# Nanobody design review: a KARI Rossmann domain target

The target is a KARI N-terminal Rossmann domain-containing protein from Paenibacillaceae, possibly just one domain of it. Its site combines helical surfaces with a strand near the C-terminus and the adjoining loops.

Target sequence: MMAIQKELRGKTVAVLGYSEDGADYAKHLREQGVKVVIGLREVDTMWPQAERDGFRVMNLWNAVGASDIIQVW

Starting nanobody (VHH), 124 residues: QVQLVESGGGLVQPGGSLRLSCVASGFSISSPSVTLLGWFRQAPGKEREGLSLILLSGGVSTSYSDSVKGRFTISRDNAKNTVYLQMNSLKPEDTAVYYCVANIIRGGLGYRYWGQGTQVTVSS

A model of the two together, with the target as the first chain:
Amino acid sequence: MMAIQKELRGKTVAVLGYSEDGADYAKHLREQGVKVVIGLREVDTMWPQAERDGFRVMNLWNAVGASDIIQVW
Amino acid sequence: QVQLVESGGGLVQPGGSLRLSCVASGFSISSPSVTLLGWFRQAPGKEREGLSLILLSGGVSTSYSDSVKGRFTISRDNAKNTVYLQMNSLKPEDTAVYYCVANIIRGGLGYRYWGQGTQVTVSS
């Protein structure tokens, strides 16, 4: 058992970046029932894809402000 | 015992300038575990607003919110373990408590730490 489930219970995780590795990480967290927001620069071409994948997407500082845990990819 | 302590705030006239400092202790801002450094502010009755971030994962990138782009500059001095915010062309709407932020990886997770804040007042 990973300690991650206990640490993340009830918390919102920001994933900053939606590259292949970041997207895989975010989807993995969501599968485990973790609340996830995606933080991107407004000009990031991956913004539409993250939304199509069902994530709430914010600019970087809104994601930082809305989360308890920040994972940067 | 991670600590972030802001200083350099005060009263300034519109159009003036201030330089804020954020001294870190209990960790090195150049440590590979530090993934993010930045500045936020909070005006009375408003939500905390992000101003600038340095992202430190894989490389270094810097972002500014539209409200301060061109007027504010984030920087750091690793030897002094200090993050700076240079604020130019200040306006009354810049009046707020300014907070430094860091994100530090511990046990595989990034934990966000806030400073206690420094007051900036822009008034005639």

All structures and binding effects here are model predictions, and experiments might show something different. Numbering is sequential along each chain and follows no antibody scheme.

Initially, binder Phe40, Leu53, Ser63 and Ser65 gather around target Trp61, while binder Thr35 and Ser57 meet target Val72. CDR3 hydrogen-bonds to target Glu7, Val64, Ser67, Ile70 and Gln71.

Every mutation is in the binder. Each design is built from and compared with the parent, the best design so far, and its mutations carry forward only if it becomes the new parent.

## Phenylalanine, serine and tyrosine in place of Leu36, Asn103 and Ile105

The prediction for this combination is unfavorable. Binder Phe36 gains fuller contact with target Val64 and reaches Ile70, and binder Tyr105 lies against target Gln71 and hydrogen-bonds to the Val72 backbone. Binder Ser103, however, lacks asparagine's hydrogen bond to the target Ile70 backbone. That loss may outweigh the gains, though no mutation is isolated.

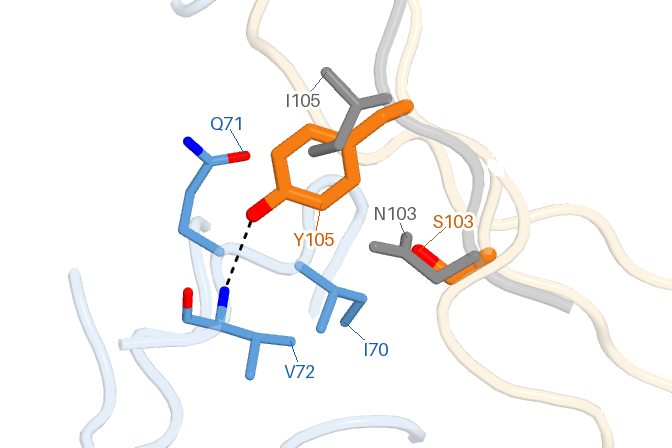
Tyrosine and serine in place of Ile105 and Asn103, near target Ile70, Gln71 and Val72, with old side chains gray, new ones orange and target residues blue. In every panel, a dashed line is a polar contact in that particular model; the text counts only contacts that most of the models share.

## Tyrosine in place of Leu56

The Tyr56 variant is predicted to associate with the target more readily, and it becomes the parent. Leucine at this CDR2 position has no stable target contact. Tyrosine only grazes target Val72, while binder Ser57 loosens against that residue, so the contacts do not explain the gain.

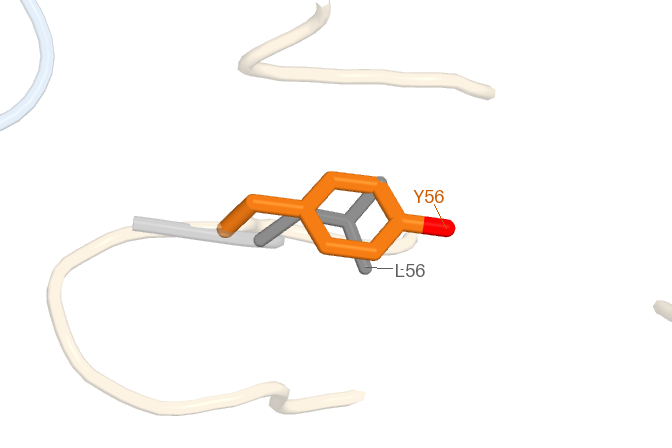
Tyrosine in place of Leu56, with no target residue near enough to draw.

## Histidine in place of Ser57, threonines in place of Val60 and Ser61

The sequence containing these CDR2 mutations is predicted to bind about as tightly as the parent. Binder His57 rests more fully on target Val72, and binder Arg112 gains a backbone hydrogen bond with target Asp68. Binder Thr61 loses serine's hydrogen bond to target Arg41, and binder position 60 stays out of contact. The changes may offset each other.

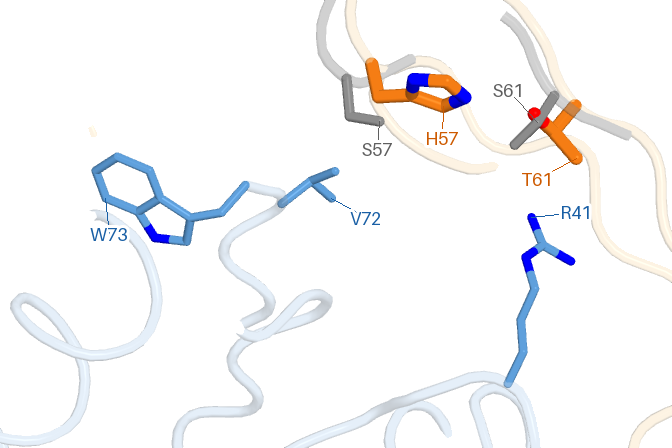
Histidine and threonine in place of Ser57 and Ser61, near target Arg41, Val72 and Trp73.

## Tryptophans in place of Leu53 and Asn103, valine in place of Gly110

Modeling suggests that these mutations cost the binder much of its affinity. No reliable bound arrangement emerges. In the parent, binder Leu53 contacts target Trp61, and binder Asn103 and Gly110 hydrogen-bond to the target Ile70 backbone. Added bulk could obstruct that close approach, but the blame cannot be divided.

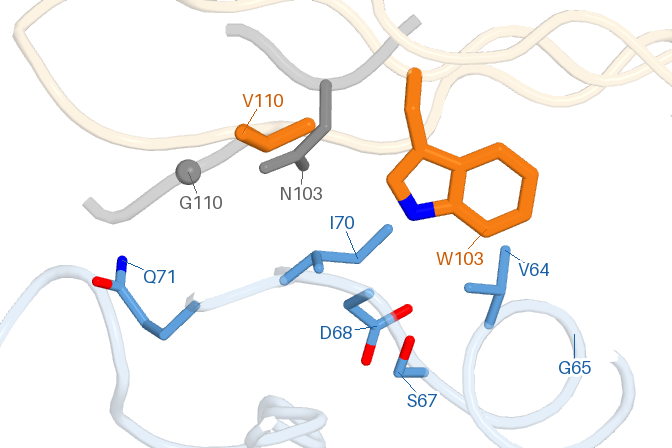
Valine and tryptophan in place of Gly110 and Asn103, near target Val64, Asp68, Ile70 and Gln71.

## Leucine, asparagine and threonine in place of Tyr56, Ser57 and Ser61

The computed effect of this set is roughly neutral. Restoring binder Leu56 removes a light touch on target Val72, and binder Thr61 gives up the bond to target Arg41. In possible compensation, binder Asn57 contacts target Val72 and hydrogen-bonds to its backbone, while binder Leu53 reaches target Leu60.

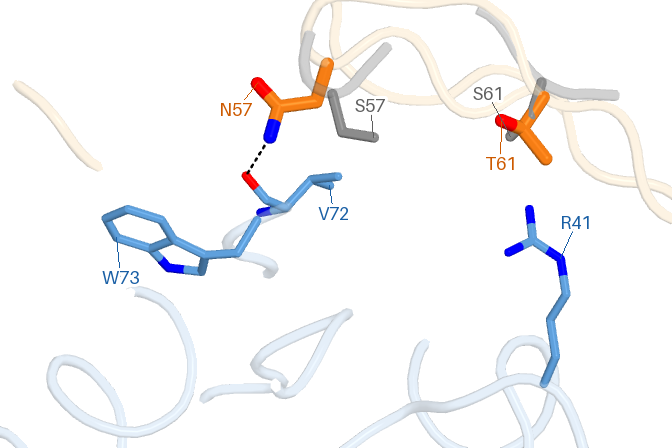
Asparagine and threonine in place of Ser57 and Ser61, near target Arg41, Val72 and Trp73.

## Histidine in place of Ser57

The His57 variant is expected to associate about as readily as the parent. Like serine, histidine only brushes target Val72 and Trp73. Binder Ser61 and Ser63 lose their hydrogen bonds to target Arg41, which suggests that those bonds contribute little.

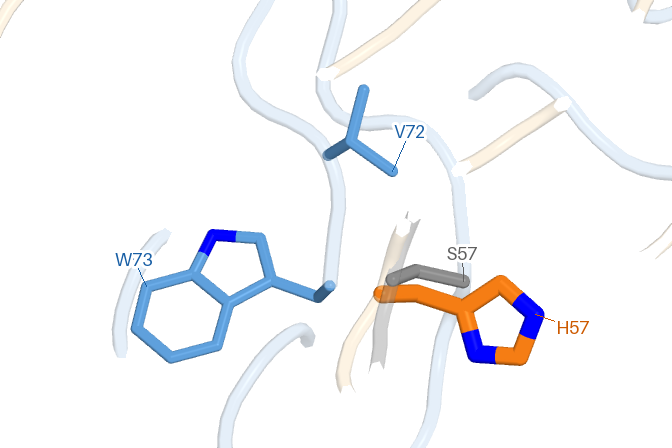
Histidine in place of Ser57, beside target Val72 and Trp73.

## Arginine in place of Leu109

The sequence containing Arg109 is predicted to bind far more loosely. Arginine keeps leucine's contacts with target Glu7, Leu8 and Ile69 and adds a salt bridge to Glu7, but the binder Gly110 backbone loses its hydrogen bond to target Gln71. The salt bridge probably cannot repay that loss and the cost of putting a charge beside two hydrophobic side chains.

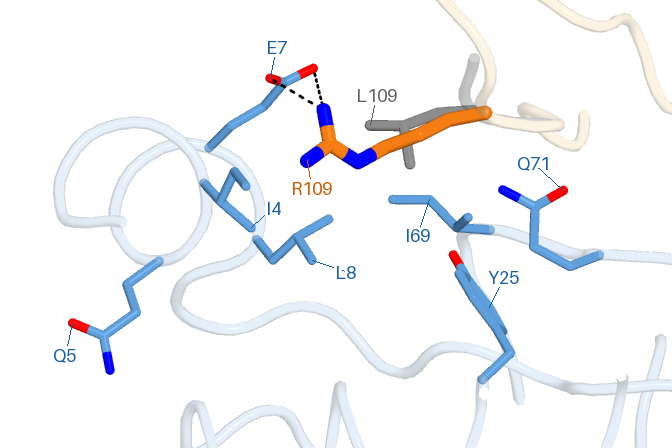
Arginine in place of Leu109, near target Glu7, Leu8, Ile69 and Gln71.

## Threonine in place of Val60

With Thr60, the binder roughly retains its modeled affinity. Neither side chain makes lasting contact with the target, so exchanging a methyl group for a hydroxyl plausibly matters little here.

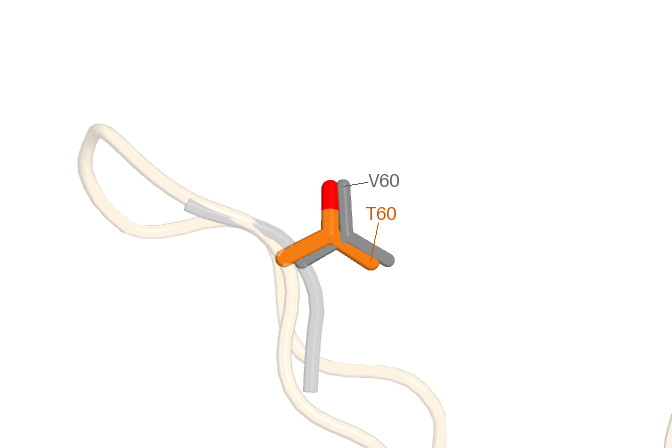
Threonine in place of Val60, with no target residue close enough to show.

## Glutamine in place of Gly107

Gln107 has no appreciable predicted effect. Although it sits in CDR3, this position engages the target steadily with neither residue, and there appears to be room for a side chain.

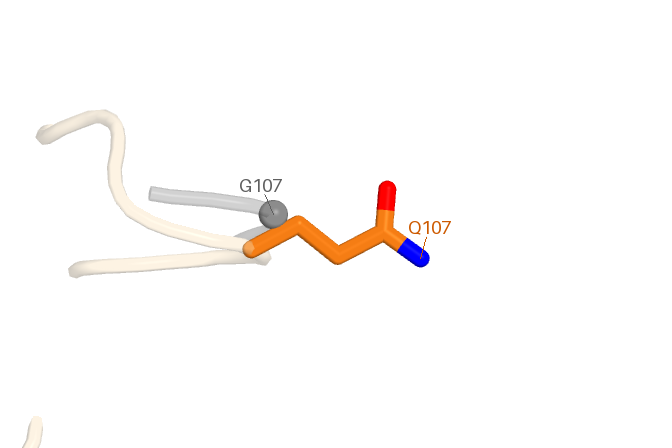
Glutamine in place of Gly107, with no target residue within drawing distance.

## Phenylalanine in place of Leu53

The Phe53 variant is predicted to associate far less readily than the parent. Both side chains contact target Trp61, and binder Phe40 even gains contact with target Gly65. The contacts leave the loss unexplained, though a rigid ring may fit against the helix less comfortably than leucine.

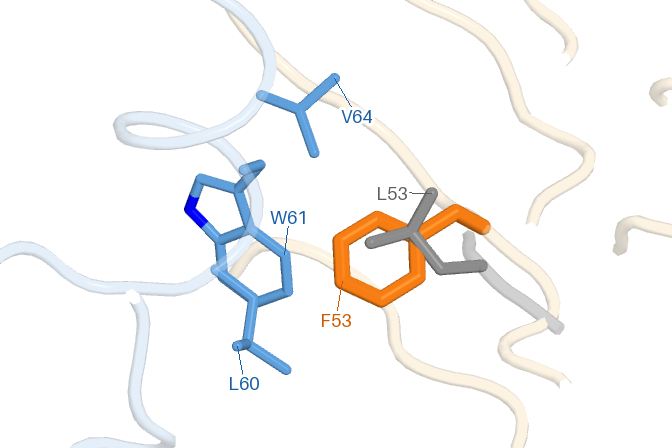
Phenylalanine in place of Leu53, near target Leu60, Trp61 and Val64.

## Asparagine, phenylalanine and tryptophan in place of Leu53, Tyr56 and Arg112

The sequence containing these mutations is expected to bind much more loosely. Its placement on the target is too uncertain to assign contacts. Binder Asn53 puts a polar group where leucine meets target Trp61. Binder Trp112 removes the arginine that lies on target Ile70 and hydrogen-bonds to the Val64 and Ser67 backbone. Either could hurt, and a role for binder Phe56 cannot be excluded.

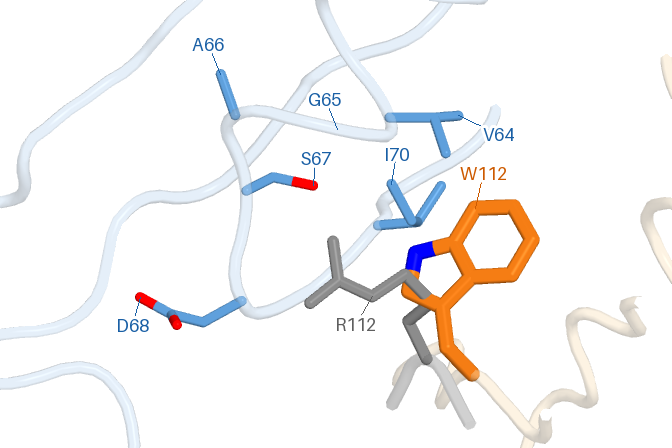
Tryptophan in place of Arg112, near target Val64, Gly65, Ser67, Asp68 and Ile70.

## Histidine, threonine and proline in place of Ser57, Ser61 and Ile104

Modeling suggests that the binder gains affinity with these mutations, and the design becomes the parent. Binder His57 still only skims target Val72 and Trp73, binder Thr61 loses the bond to target Arg41, and position 104 has no stable target contact before or after.

Elsewhere, binder Leu36, Leu55 and Arg112 gain contacts with target Ile70, Leu16 and Val64, respectively. Binder Asn103 stops packing against target Ile70 but keeps its hydrogen bond. Proline restricts the backbone and may settle CDR3 into a better shape. The earlier neutral designs with His57 and Thr61 fit that idea, but Pro104 is not tested alone, so the gain belongs to the combination.

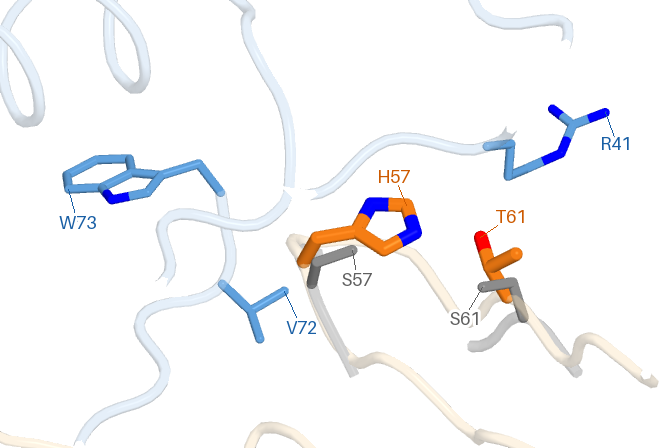
Histidine and threonine in place of Ser57 and Ser61, near target Arg41, Val72 and Trp73.

## Valine in place of Leu53

Val53 is computed to be unfavorable. It still contacts target Trp61, but binder Leu55 loses its contact with target Leu16. The shorter, beta-branched side chain may support the surrounding packing less well.

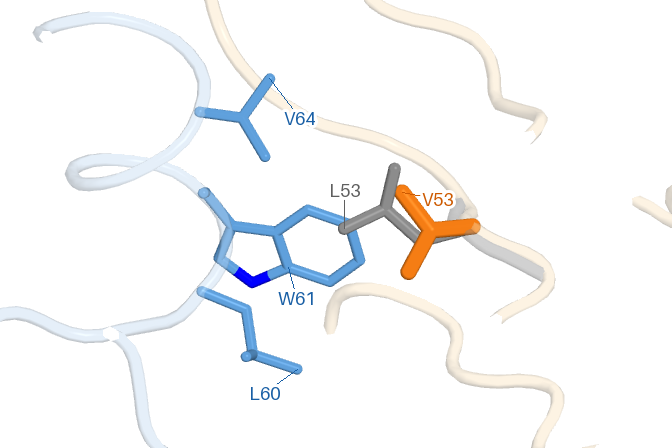
Valine in place of Leu53, near target Leu60, Trp61 and Val64.

## Tryptophan in place of Leu53

The Trp53 variant is predicted to associate much less readily. Its ring reaches target Leu60 and Val64 as well as Trp61. Binder Leu36 gains contact with target Val64, and binder His57 with target Val72 and Trp73, while binder Leu55 parts from target Leu16. The extra contacts may reflect crowding more than a good fit.

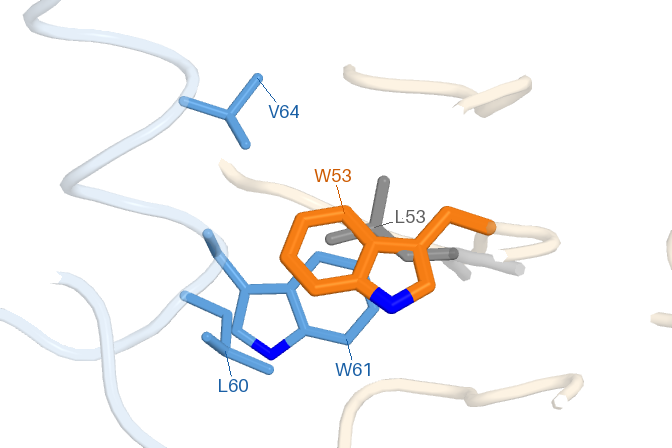
Tryptophan in place of Leu53, near target Leu60, Trp61 and Val64.

## Phenylalanine, methionine and asparagine in place of Thr35, Gly107 and Leu109

The sequence containing this set is predicted to bind far more loosely. It yields no dependable model of the complex. Binder Phe35 may be too large for threonine's spot on target Val72, and binder Asn109 too polar for target Leu8 and Ile69. Binder position 107 tolerates glutamine, but methionine's separate effect is unknown.

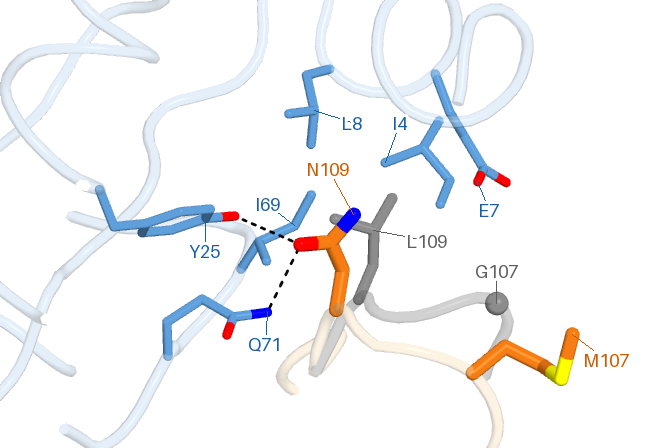
Asparagine and methionine in place of Leu109 and Gly107, near target Glu7, Leu8, Ile69 and Gln71.

## Proline in place of Leu53

With Pro53, the binder loses much of its modeled affinity. Proline hardly reaches target Trp61, and binder Ser63 loses that contact altogether. Binder Leu55 leaves target Leu16 and Val72. Binder Leu36 gains contact with target Val64, and the binder Thr61 backbone bonds to target Arg41, but these apparently cannot compensate. Proline may both underfill the space and distort CDR2.

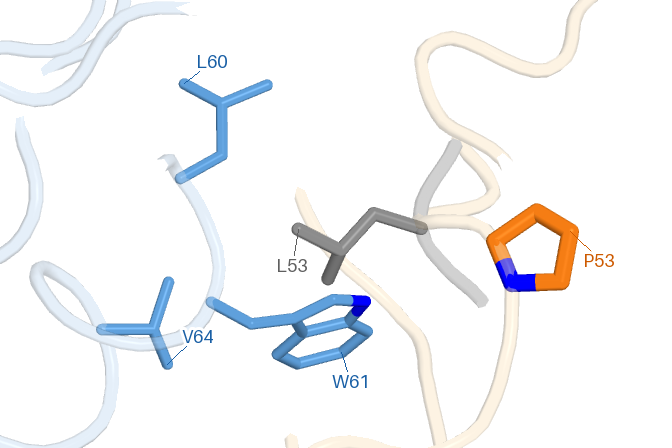
Proline in place of Leu53, near target Leu60, Trp61 and Val64.

## The final design and what the target wants

The best design carries tyrosine in place of Leu56, histidine in place of Ser57, threonine in place of Ser61 and proline in place of Ile104. It is predicted to bind far better than the start, with a confidently modeled interface.

Final sequence: QVQLVESGGGLVQPGGSLRLSCVASGFSISSPSVTLLGWFRQAPGKEREGLSLILYHGGVTTSYSDSVKGRFTISRDNAKNTVYLQMNSLKPEDTAVYYCVANPIRGGLGYRYWGQGTQVTVSS

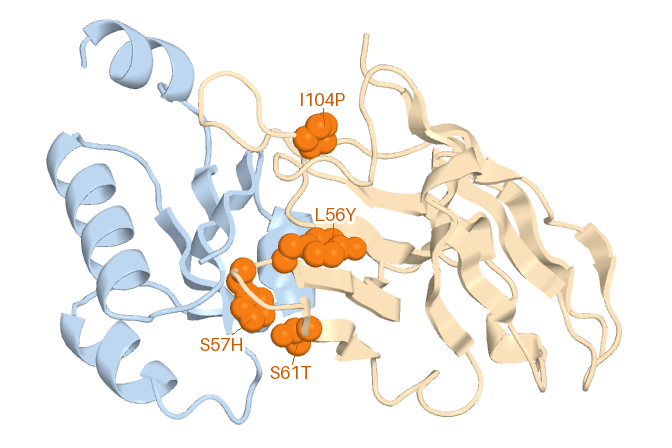
The final complex, with the target pale blue, the binder pale orange and side chains that differ from the start as orange spheres.

The predictions favor a CDR3 that lies closely along the target strand. Binder Asn103, Gly108 and Gly110 supply hydrogen bonds to target Ile70 and Gln71, binder Tyr111 bonds to target Glu7, and binder Arg112 engages the backbone of target Val64, Gly65, Ser67 and Asp68. Combinations replacing Asn103, Gly110 or Arg112 fare worse, although none isolates those residues.

They also favor medium-sized hydrophobic side chains. Binder Leu53, which joins Phe40 against target Trp61, outperforms valine, proline, phenylalanine and tryptophan. Binder Leu109 suits target Leu8 and Ile69 far better than arginine does, and binder Thr35, Leu36 and Leu55 extend the packing.

The predicted gains come from mutations at the edge of the interface: Tyr56, and Pro104 together with His57 and Thr61. The predictions therefore favor exploring that edge while avoiding a change of size at binder position 53, a positive charge at 109, or bulk where CDR3 meets the target backbone.